Client: A histidine near the end of the target chain sits beside both a strand and a helix of my 86-residue minibinder. The target is methanesulfonate monooxygenase from Pseudomonadota, possibly just one domain.

Target sequence: MNVVAKPELKSLDDTIRETIYRACLLLDDEKFMEWLALCAPDFSYRITTYSPEIRRPMTWYEQDVAGLKGMIEMLPKHNTDHGRLTRHVTVYAVDSDPARGEAKATSSFACYRTMLDGINSHIDSGETQLFLIGKYYDRFRIDEHGPHFIERNVFLDTRRLDKGSHYPI

Starting binder: GNLVRFRKAFNRNLALRLVIDRERGRYFLRIRARDDGAPVEVDEEGRFGPRIRRRLLRLLRRILRRFRDSDIRFAIDLAILAVKRV

Modelled complex:
Amino acid sequence: MNVVAKPELKSLDDTIRETIYRACLLLDDEKFMEWLALCAPDFSYRITTYSPEIRRPMTWYEQDVAGLKGMIEMLPKHNTDHGRLTRHVTVYAVDSDPARGEAKATSSFACYRTMLDGINSHIDSGETQLFLIGKYYDRFRIDEHGPHFIERNVFLDTRRLDKGSHYPI
Amino acid sequence: GNLVRFRKAFNRNLALRLVIDRERGRYFLRIRARDDGAPVEVDEEGRFGPRIRRRLLRLLRRILRRFRDSDIRFAIDLAILAVKRV
């Protein structure tokens, strides 16, 4: 019996890439609770950069889901940067292990900030600046509902932060 | 939770690390923060309990009042929230 191949189902690697892109879109749109809904309850979030002073990576921020919820709740109090963030991301590699229900991914990102605020607010608005460059090192657990983030390590090439922005990266 | 691990260091003006391990009954707090005034440096650890929890909250609130820089205040306020969750 010669059967023409059925239309391809979405591969696990494609599903992982789509999950990363969806996470970035949710973060760009400031839908932070929807972003956390992509994460497993044991999700670990970290921001790291290389420190030439100690010749090793240094952790700038590290939190679990409860801590991230607290951070999101505090943004209106402390976030003085009213700019909007826009990510451009490319997934460089996905290493999936369907037998173990696990996956890892390495992505590169550039994050731009568009200023929406100034002395006369509408006069200074519209400028876009490169804000952050780095990589995402992501780990996933995969179940019957799809992939869930269990780790995101944001490795920043950018080692100087401008004032006022506390949004998740 | 049984383990609170919080770290924030955005630039040279701020480094904060807080660990509270309820299972072991231990805590660690390090702060290095500065702006235009005198810097604040804290480096302490020990046994964790209700008295230390209250003392940490007082300390962090006092430090919060010393700084106007929003990045420093954000980090201190996050640490306060983390201690309150314990």
């Amino acid at each position: 019996m010669n059967v023409v191949a059925k239309p391809e189902l979405k591969s696990l690697d494609d599903t992982i890439r789509e999950t990363i892109y969806r996470a970035c879109l949710l973060l760009d749109d400031e839908k932070f609770m929807e972003w956390l809904a992509l994460c497993a309850p044991d999700f670990s979030y970290r921001i790291t950069t290389y420190s030439p002073e100690i010749r090793r990576p240094m952790t700038w921020y590290e939190q679990d889901v409860a801590g991230l919820k607290g951070m999101i709740e505090m943004l209106p109090k402390h976030n003085t940067d009213h700019g909007r963030l826009t990510r451009h991301v490319t997934v460089y590699a996905v290493d999936s292990d369907p037998a173990r229900g696990e996956a890892k991914a390495t992505s590169s990102f550039a994050c731009y900030r568009t200023m929406l605020d100034g002395i006369n607010s509408h006069i200074d608005s519209g400028e876009t600046q490169l804000f952050l460059i780095g990589k995402y090192y992501d780990r996933f657990r995969i179940d019957e509902h799809g992939p869930h983030f269990i780790e995101r390590n944001v490795f920043l090439d950018t080692r100087r932060l401008d004032k006022g922005s506390h949004y998740p990266i | 939770g049984n383990l609170v691990r919080f770290r924030k260091a955005f630039n040279r003006n701020l480094a904060l690390r807080l660990v509270i391990d309820r299972e072991r009954g231990r805590y660690f707090l390090r702060i290095r923060a500065r702006d235009d005034g005198a810097p604040v440096e804290v480096d302490e650890e020990g046994r964790f309990g209700p008295r230390i929890r209250r003392r940490l909250l007082r300390l962090l609130r006092r430090i919060l009042r010393r700084f106007r820089d929003s990045d420093i205040r954000f980090a201190i306020d996050l640490a306060i929230l983390a201690v309150k969750r314990v």

Consultant: That is target H166. The binder's first strand pairs with the target strand around W60, and its second helix lies against target M71 and M74. All structures and binding outcomes here are computed, not measured. Each candidate edits the best binder so far, the reference, and is compared with it.

Client: What about R7->I? Binder R7 touches target T59 and pairs backbones with E62.

Consultant: Predicted affinity is lower, and no reliable pose emerges. A branched hydrophobe may suit this polar edge poorly.

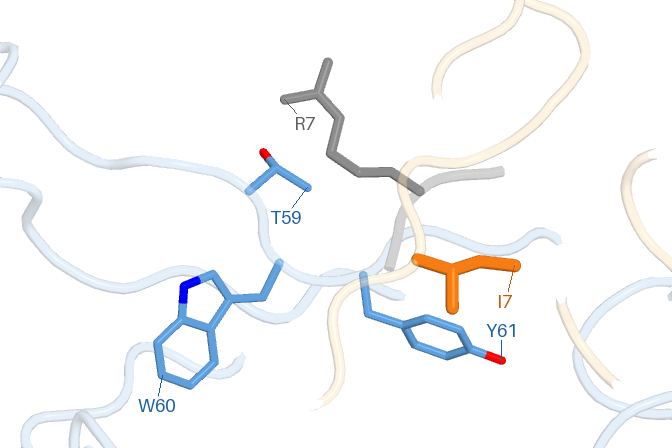
R7->I near target T59, W60 and Y61, with the old side chain gray, the new one orange and target residues blue. Each close-up shows one of several predicted models, with close polar atoms joined by dashes; a bond that most other predictions lack is treated as absent in the text.

Client: And A82->N, in the second helix? The alanine has no consistent target contact.

Consultant: This candidate is more likely to bind, by the model, and becomes the reference. N82 hydrogen-bonds to target Q63, plausibly adding a polar anchor. Binder K8 also gains a hydrogen bond to target H166.

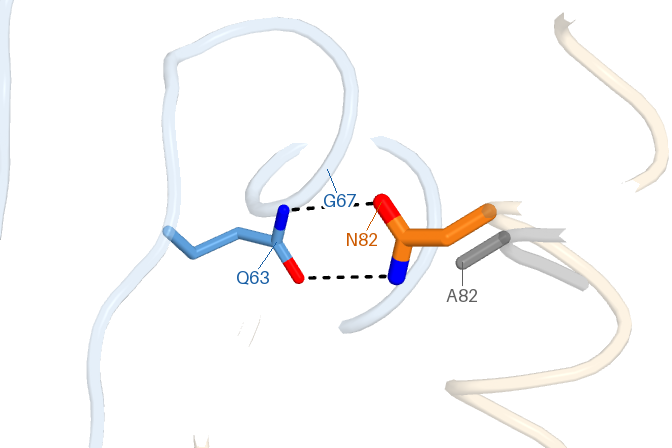
A82->N beside target Q63 and G67.

Client: Suppose we combine K8->Y, R12->G and D77->E. Strand residue K8 touches target Y61 and bonds to H166, loop residue R12 has no lasting contact, and helix residue D77 touches target M74 and bonds to H78.

Consultant: Predicted affinity is higher, so all three carry forward. Y8 lies against target Y61 and H166, keeping the hydrogen bond. G12 makes no regular contact, and E77 retains only target M74. The ring may fill the space better, but no single edit can take the credit.

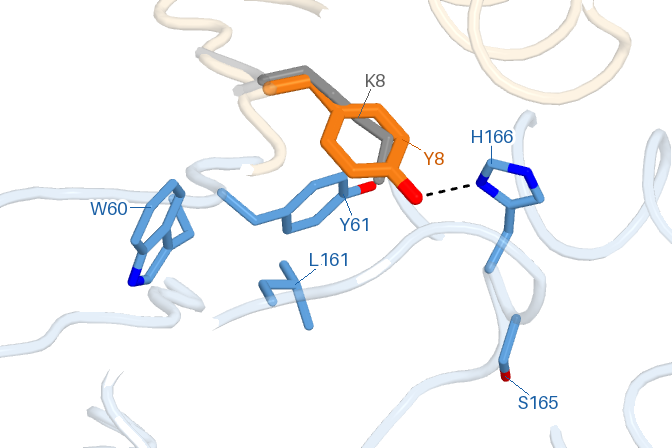
K8->Y among target W60, Y61, L161, S165 and H166.

Client: What does Y8->F do, given the tyrosine's contacts with target Y61 and H166?

Consultant: It leaves the binder much less likely to bind, by the model. F8 only grazes target W60 and H166. The missing hydroxyl probably holds the ring in place through its hydrogen bond.

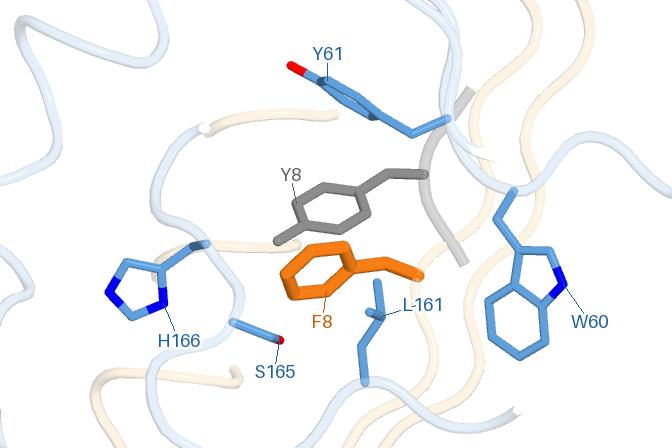
Y8->F among target W60, Y61, L161, S165 and H166.

Client: How about A9->P? The alanine rests on target W60 and pairs with its backbone.

Consultant: Predicted affinity is far lower. P9 touches target W60 and L161, but proline has no backbone NH to donate. Binder R7 pairs with W60 instead, suggesting the strand slips out of register.

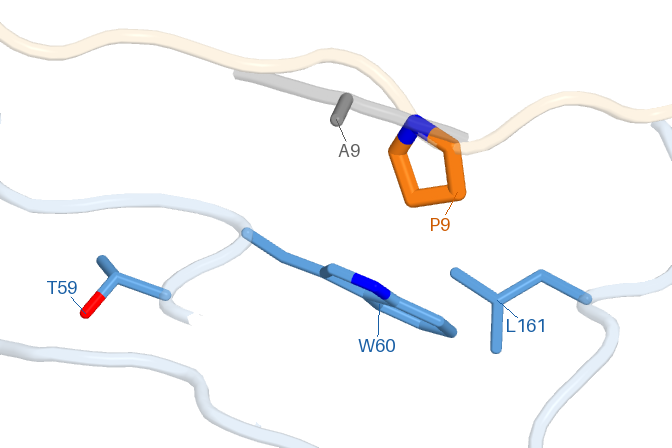
A9->P near target T59, W60 and L161.

Client: And F10->Q? This strand phenylalanine leans on target K163.

Consultant: The candidate is less likely to bind, by the model. Q10 contacts target W60 and L161, while binder Y8 loses its hold on H166. The phenyl ring may help support its neighbors.

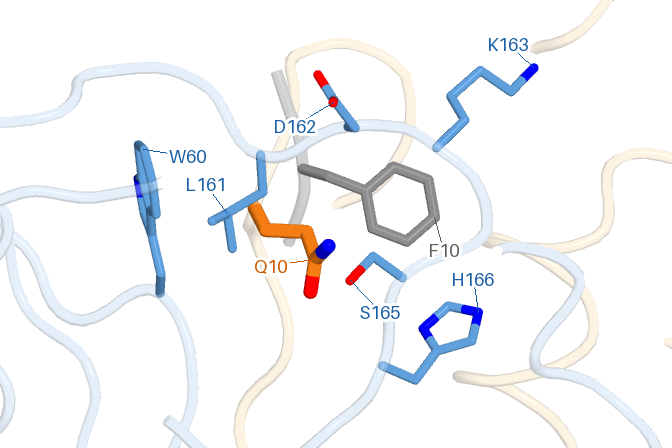
F10->Q near target W60, L161, K163 and H166.

Client: What if F10->S replaces that same ring against target K163?

Consultant: Predicted affinity is much lower. S10 keeps no stable contact, and binder Y8 again stops packing against target H166. Serine is probably too small for the space.

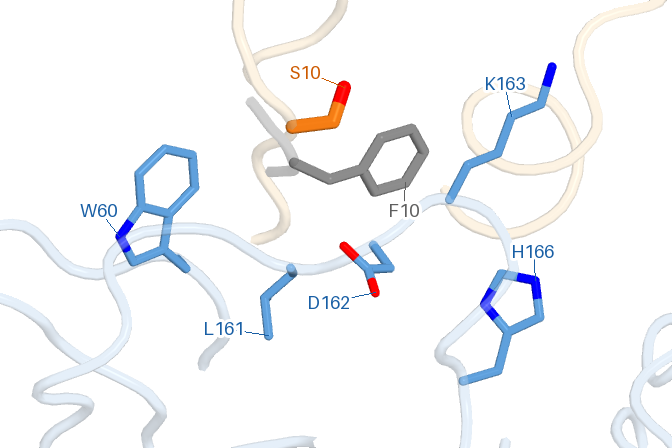
F10->S near target W60, L161, K163 and H166.

Client: Consider R7->N. Binder R7 now touches target T59 and has both backbone pairing and a salt bridge with E62.

Consultant: By the model, it is far less likely to bind. N7 preserves the packing and pairing, but a neutral hydrogen bond replaces the salt bridge. Together with the isoleucine result, this suggests a preference for arginine's reach and charge.

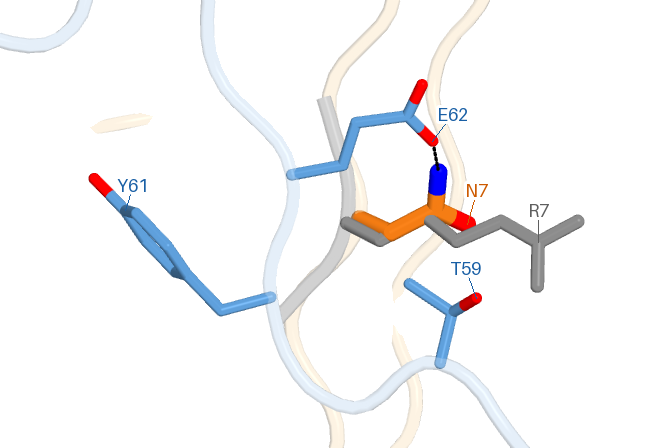
R7->N beside target T59, Y61 and E62.

Client: How does F10->V fare in place of the ring on target K163?

Consultant: Predicted affinity is lower. V10 just brushes target W60, and binder Y8 and D71 both stop packing against H166. Hydrophobicity alone seems insufficient without the ring's size and shape.

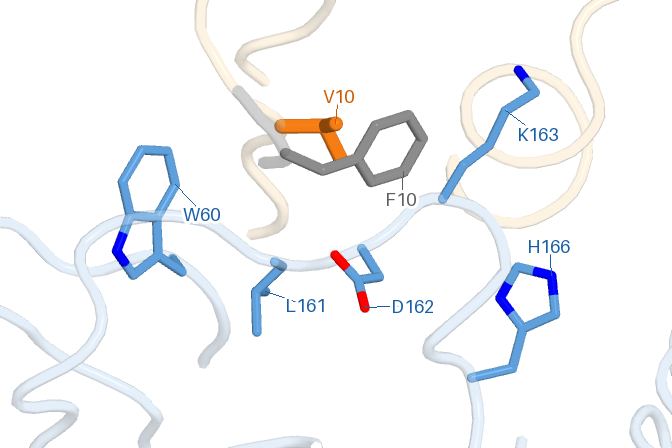
F10->V near target W60, L161, K163 and H166.

Client: And N82->H, where the asparagine hydrogen-bonds to target Q63?

Consultant: That candidate is much less likely to bind, by the model. H82 still bonds to Q63, so the local contacts don't explain the drop. Far from the edit, binder N11 stops touching target R160.

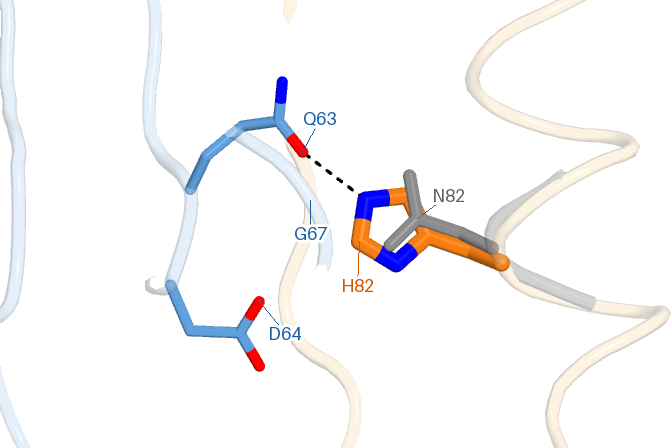
N82->H beside target Q63, D64 and G67.

Client: What about N13->P? This loop asparagine only skims target K163.

Consultant: Predicted affinity is higher, making this the reference. P13 has no persistent target contact. Proline might stiffen the loop in a useful shape, though the contacts offer no explanation.

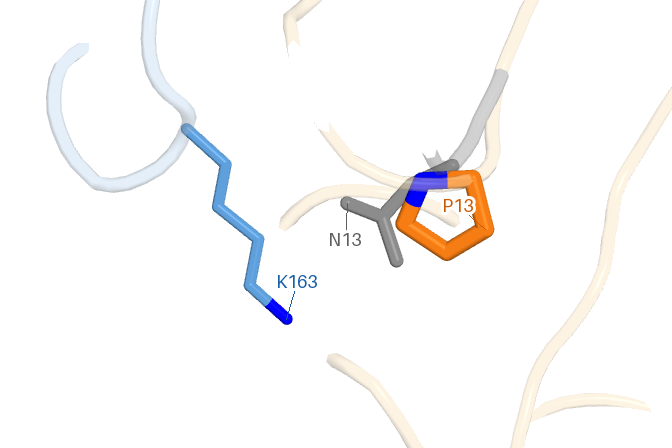
N13->P near target K163.

Client: Take D71->N, in the second helix. Binder D71 packs against target K163 and H166, and hydrogen-bonds to H166 and the G164 backbone.

Consultant: Here predicted affinity is far lower. N71 keeps target H166 but loses G164 and K163, and binder Y8, F10 and N11 each shed a contact. The carboxylate probably accepts hydrogen bonds in an arrangement the neutral amide cannot match.

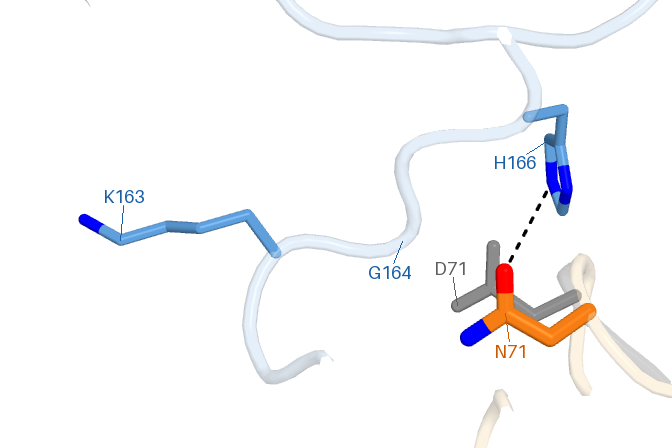
D71->N beside target K163, G164 and H166.

Client: What of R5->Q, F6->N and S70->G together? On the strand, R5 touches target E62 and F6 touches Q63, while helix residue S70 grazes target T80.

Consultant: The combination is far less likely to bind, by the model, and has no trustworthy pose. Lost strand packing or a glycine-loosened helix could be responsible, but the effects cannot be separated.

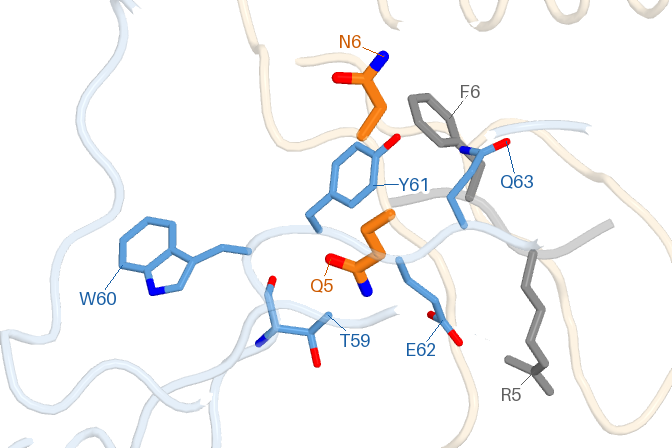
R5->Q and F6->N, laid onto the reference pose, near target T59, W60, Y61, E62 and Q63.

Client: And R7->E, N11->R and D69->E? R7 holds target T59 and E62. In the binder's loops, N11 touches target R160, pairs with the L161 backbone and bonds to D162, while D69 forms a salt bridge with K163.

Consultant: Predicted affinity is much lower. E7 pairs with target W60 and binder R5 with E62, suggesting another register shift. R11 has no dependable contact, and E69 scarcely reaches target K163. Charge repulsion at positions 7 and 11 may contribute, but no edit is isolated.

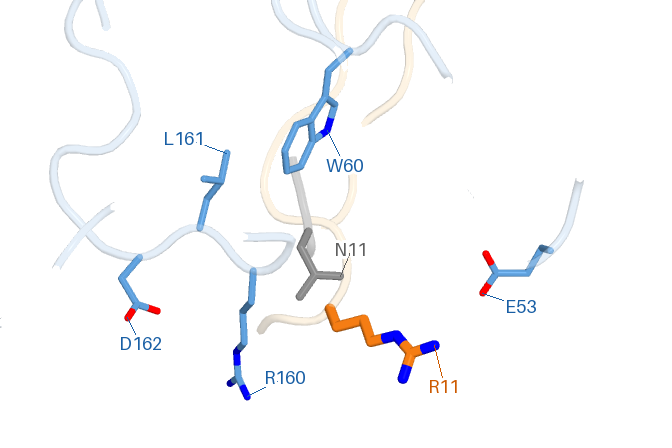
N11->R near target E53, W60, R160, L161 and D162.

Client: How about D71->E? The aspartate engages target K163, G164 and H166.

Consultant: It is much less likely to bind, by the model. E71 hardly touches target H166, both hydrogen bonds disappear, and binder N11 loses its pairing with L161. Considering asparagine too, this spot appears to need both aspartate's charge and its short length.

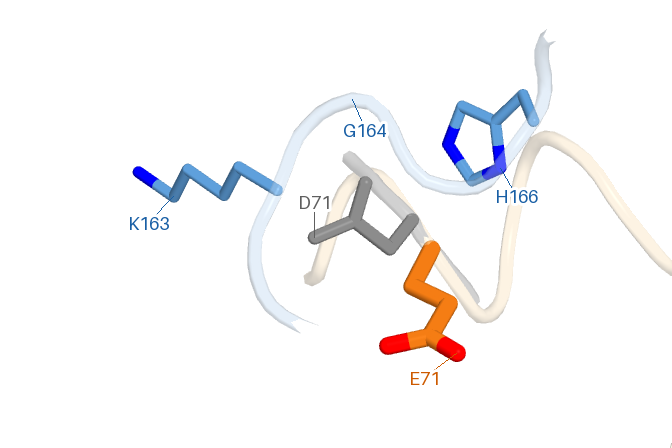
D71->E beside target K163, G164 and H166.

Client: Suppose the helix takes F74->Y, E77->H and R85->H. Binder F74 nestles among target M71, M74, L75, H78 and H166. E77 touches target M74, and R85 touches A66 and forms a salt bridge with D64.

Consultant: Predicted affinity is far lower, with no credible pose. Disturbed packing or the loss of arginine's charge could matter, but this candidate cannot say which.

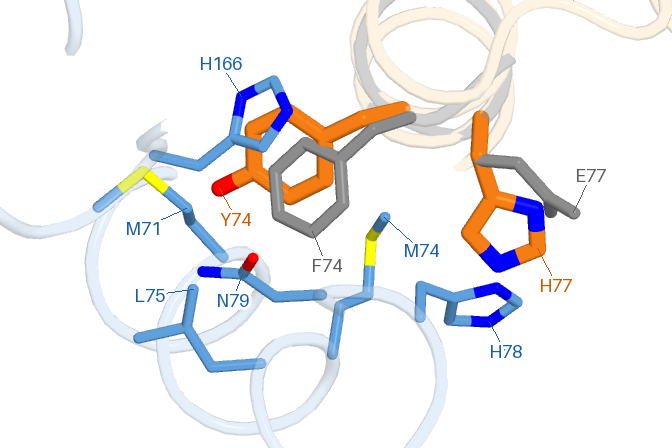
F74->Y and E77->H, laid onto the reference pose, near target M71, M74, L75, H78 and H166.

Client: What does F74->Y do alone, in that pocket of target methionines, leucine and histidines?

Consultant: The binder is less likely to bind, by the model. Y74 keeps the packing and adds a hydrogen bond to the target M71 backbone, which perhaps fails to repay the cost of burying a hydroxyl. The drop is smaller than with the triple edit, so the histidines probably add to that loss.

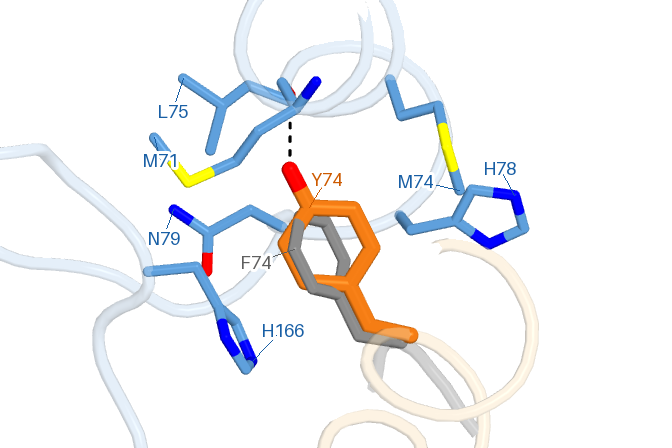
F74->Y among target M71, M74, L75, H78 and H166.

Client: Which design is best overall?

Consultant: The reference carrying K8->Y, R12->G, N13->P, D77->E and A82->N. Its predicted affinity is far higher than the starting binder's, and its interface is confidently modelled.

Final binder: GNLVRFRYAFNGPLALRLVIDRERGRYFLRIRARDDGAPVEVDEEGRFGPRIRRRLLRLLRRILRRFRDSDIRFAIELAILNVKRV

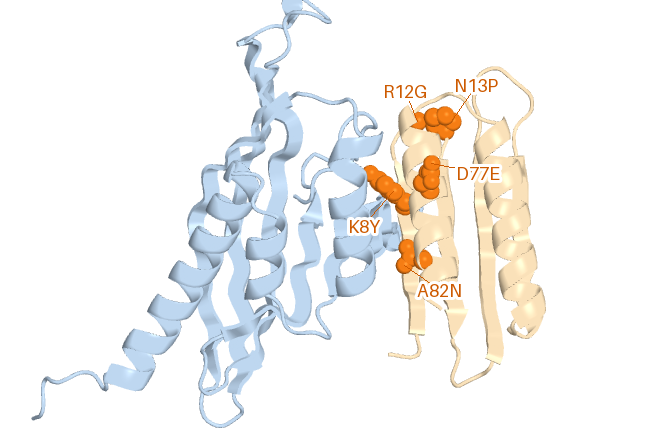
The final complex, with the target pale blue, the binder pale orange and side chains that differ from the start as orange spheres.

Client: So what does this target want from a binder?

Consultant: The predictions favor a strand held in register, with binder R7 pairing and salt-bridging to target E62, A9 pairing with W60, and N11 with L161. Around target H166 they favor tyrosine at binder position 8 for its ring and hydroxyl, a large aromatic at 10, and a short, charged aspartate at 71.

Along the helix, they favor phenylalanine at binder position 74 against the target's methionines and asparagine at 82 for target Q63. Binder L78 and L81 complete the packing, though they are untested. Proline is favored in the loop at 13, but not in the paired strand at 9. The predictions also argue against losing the arginine at 7, shrinking position 10, and seemingly mild swaps such as Y8->F, D71->N, D71->E, F74->Y and N82->H.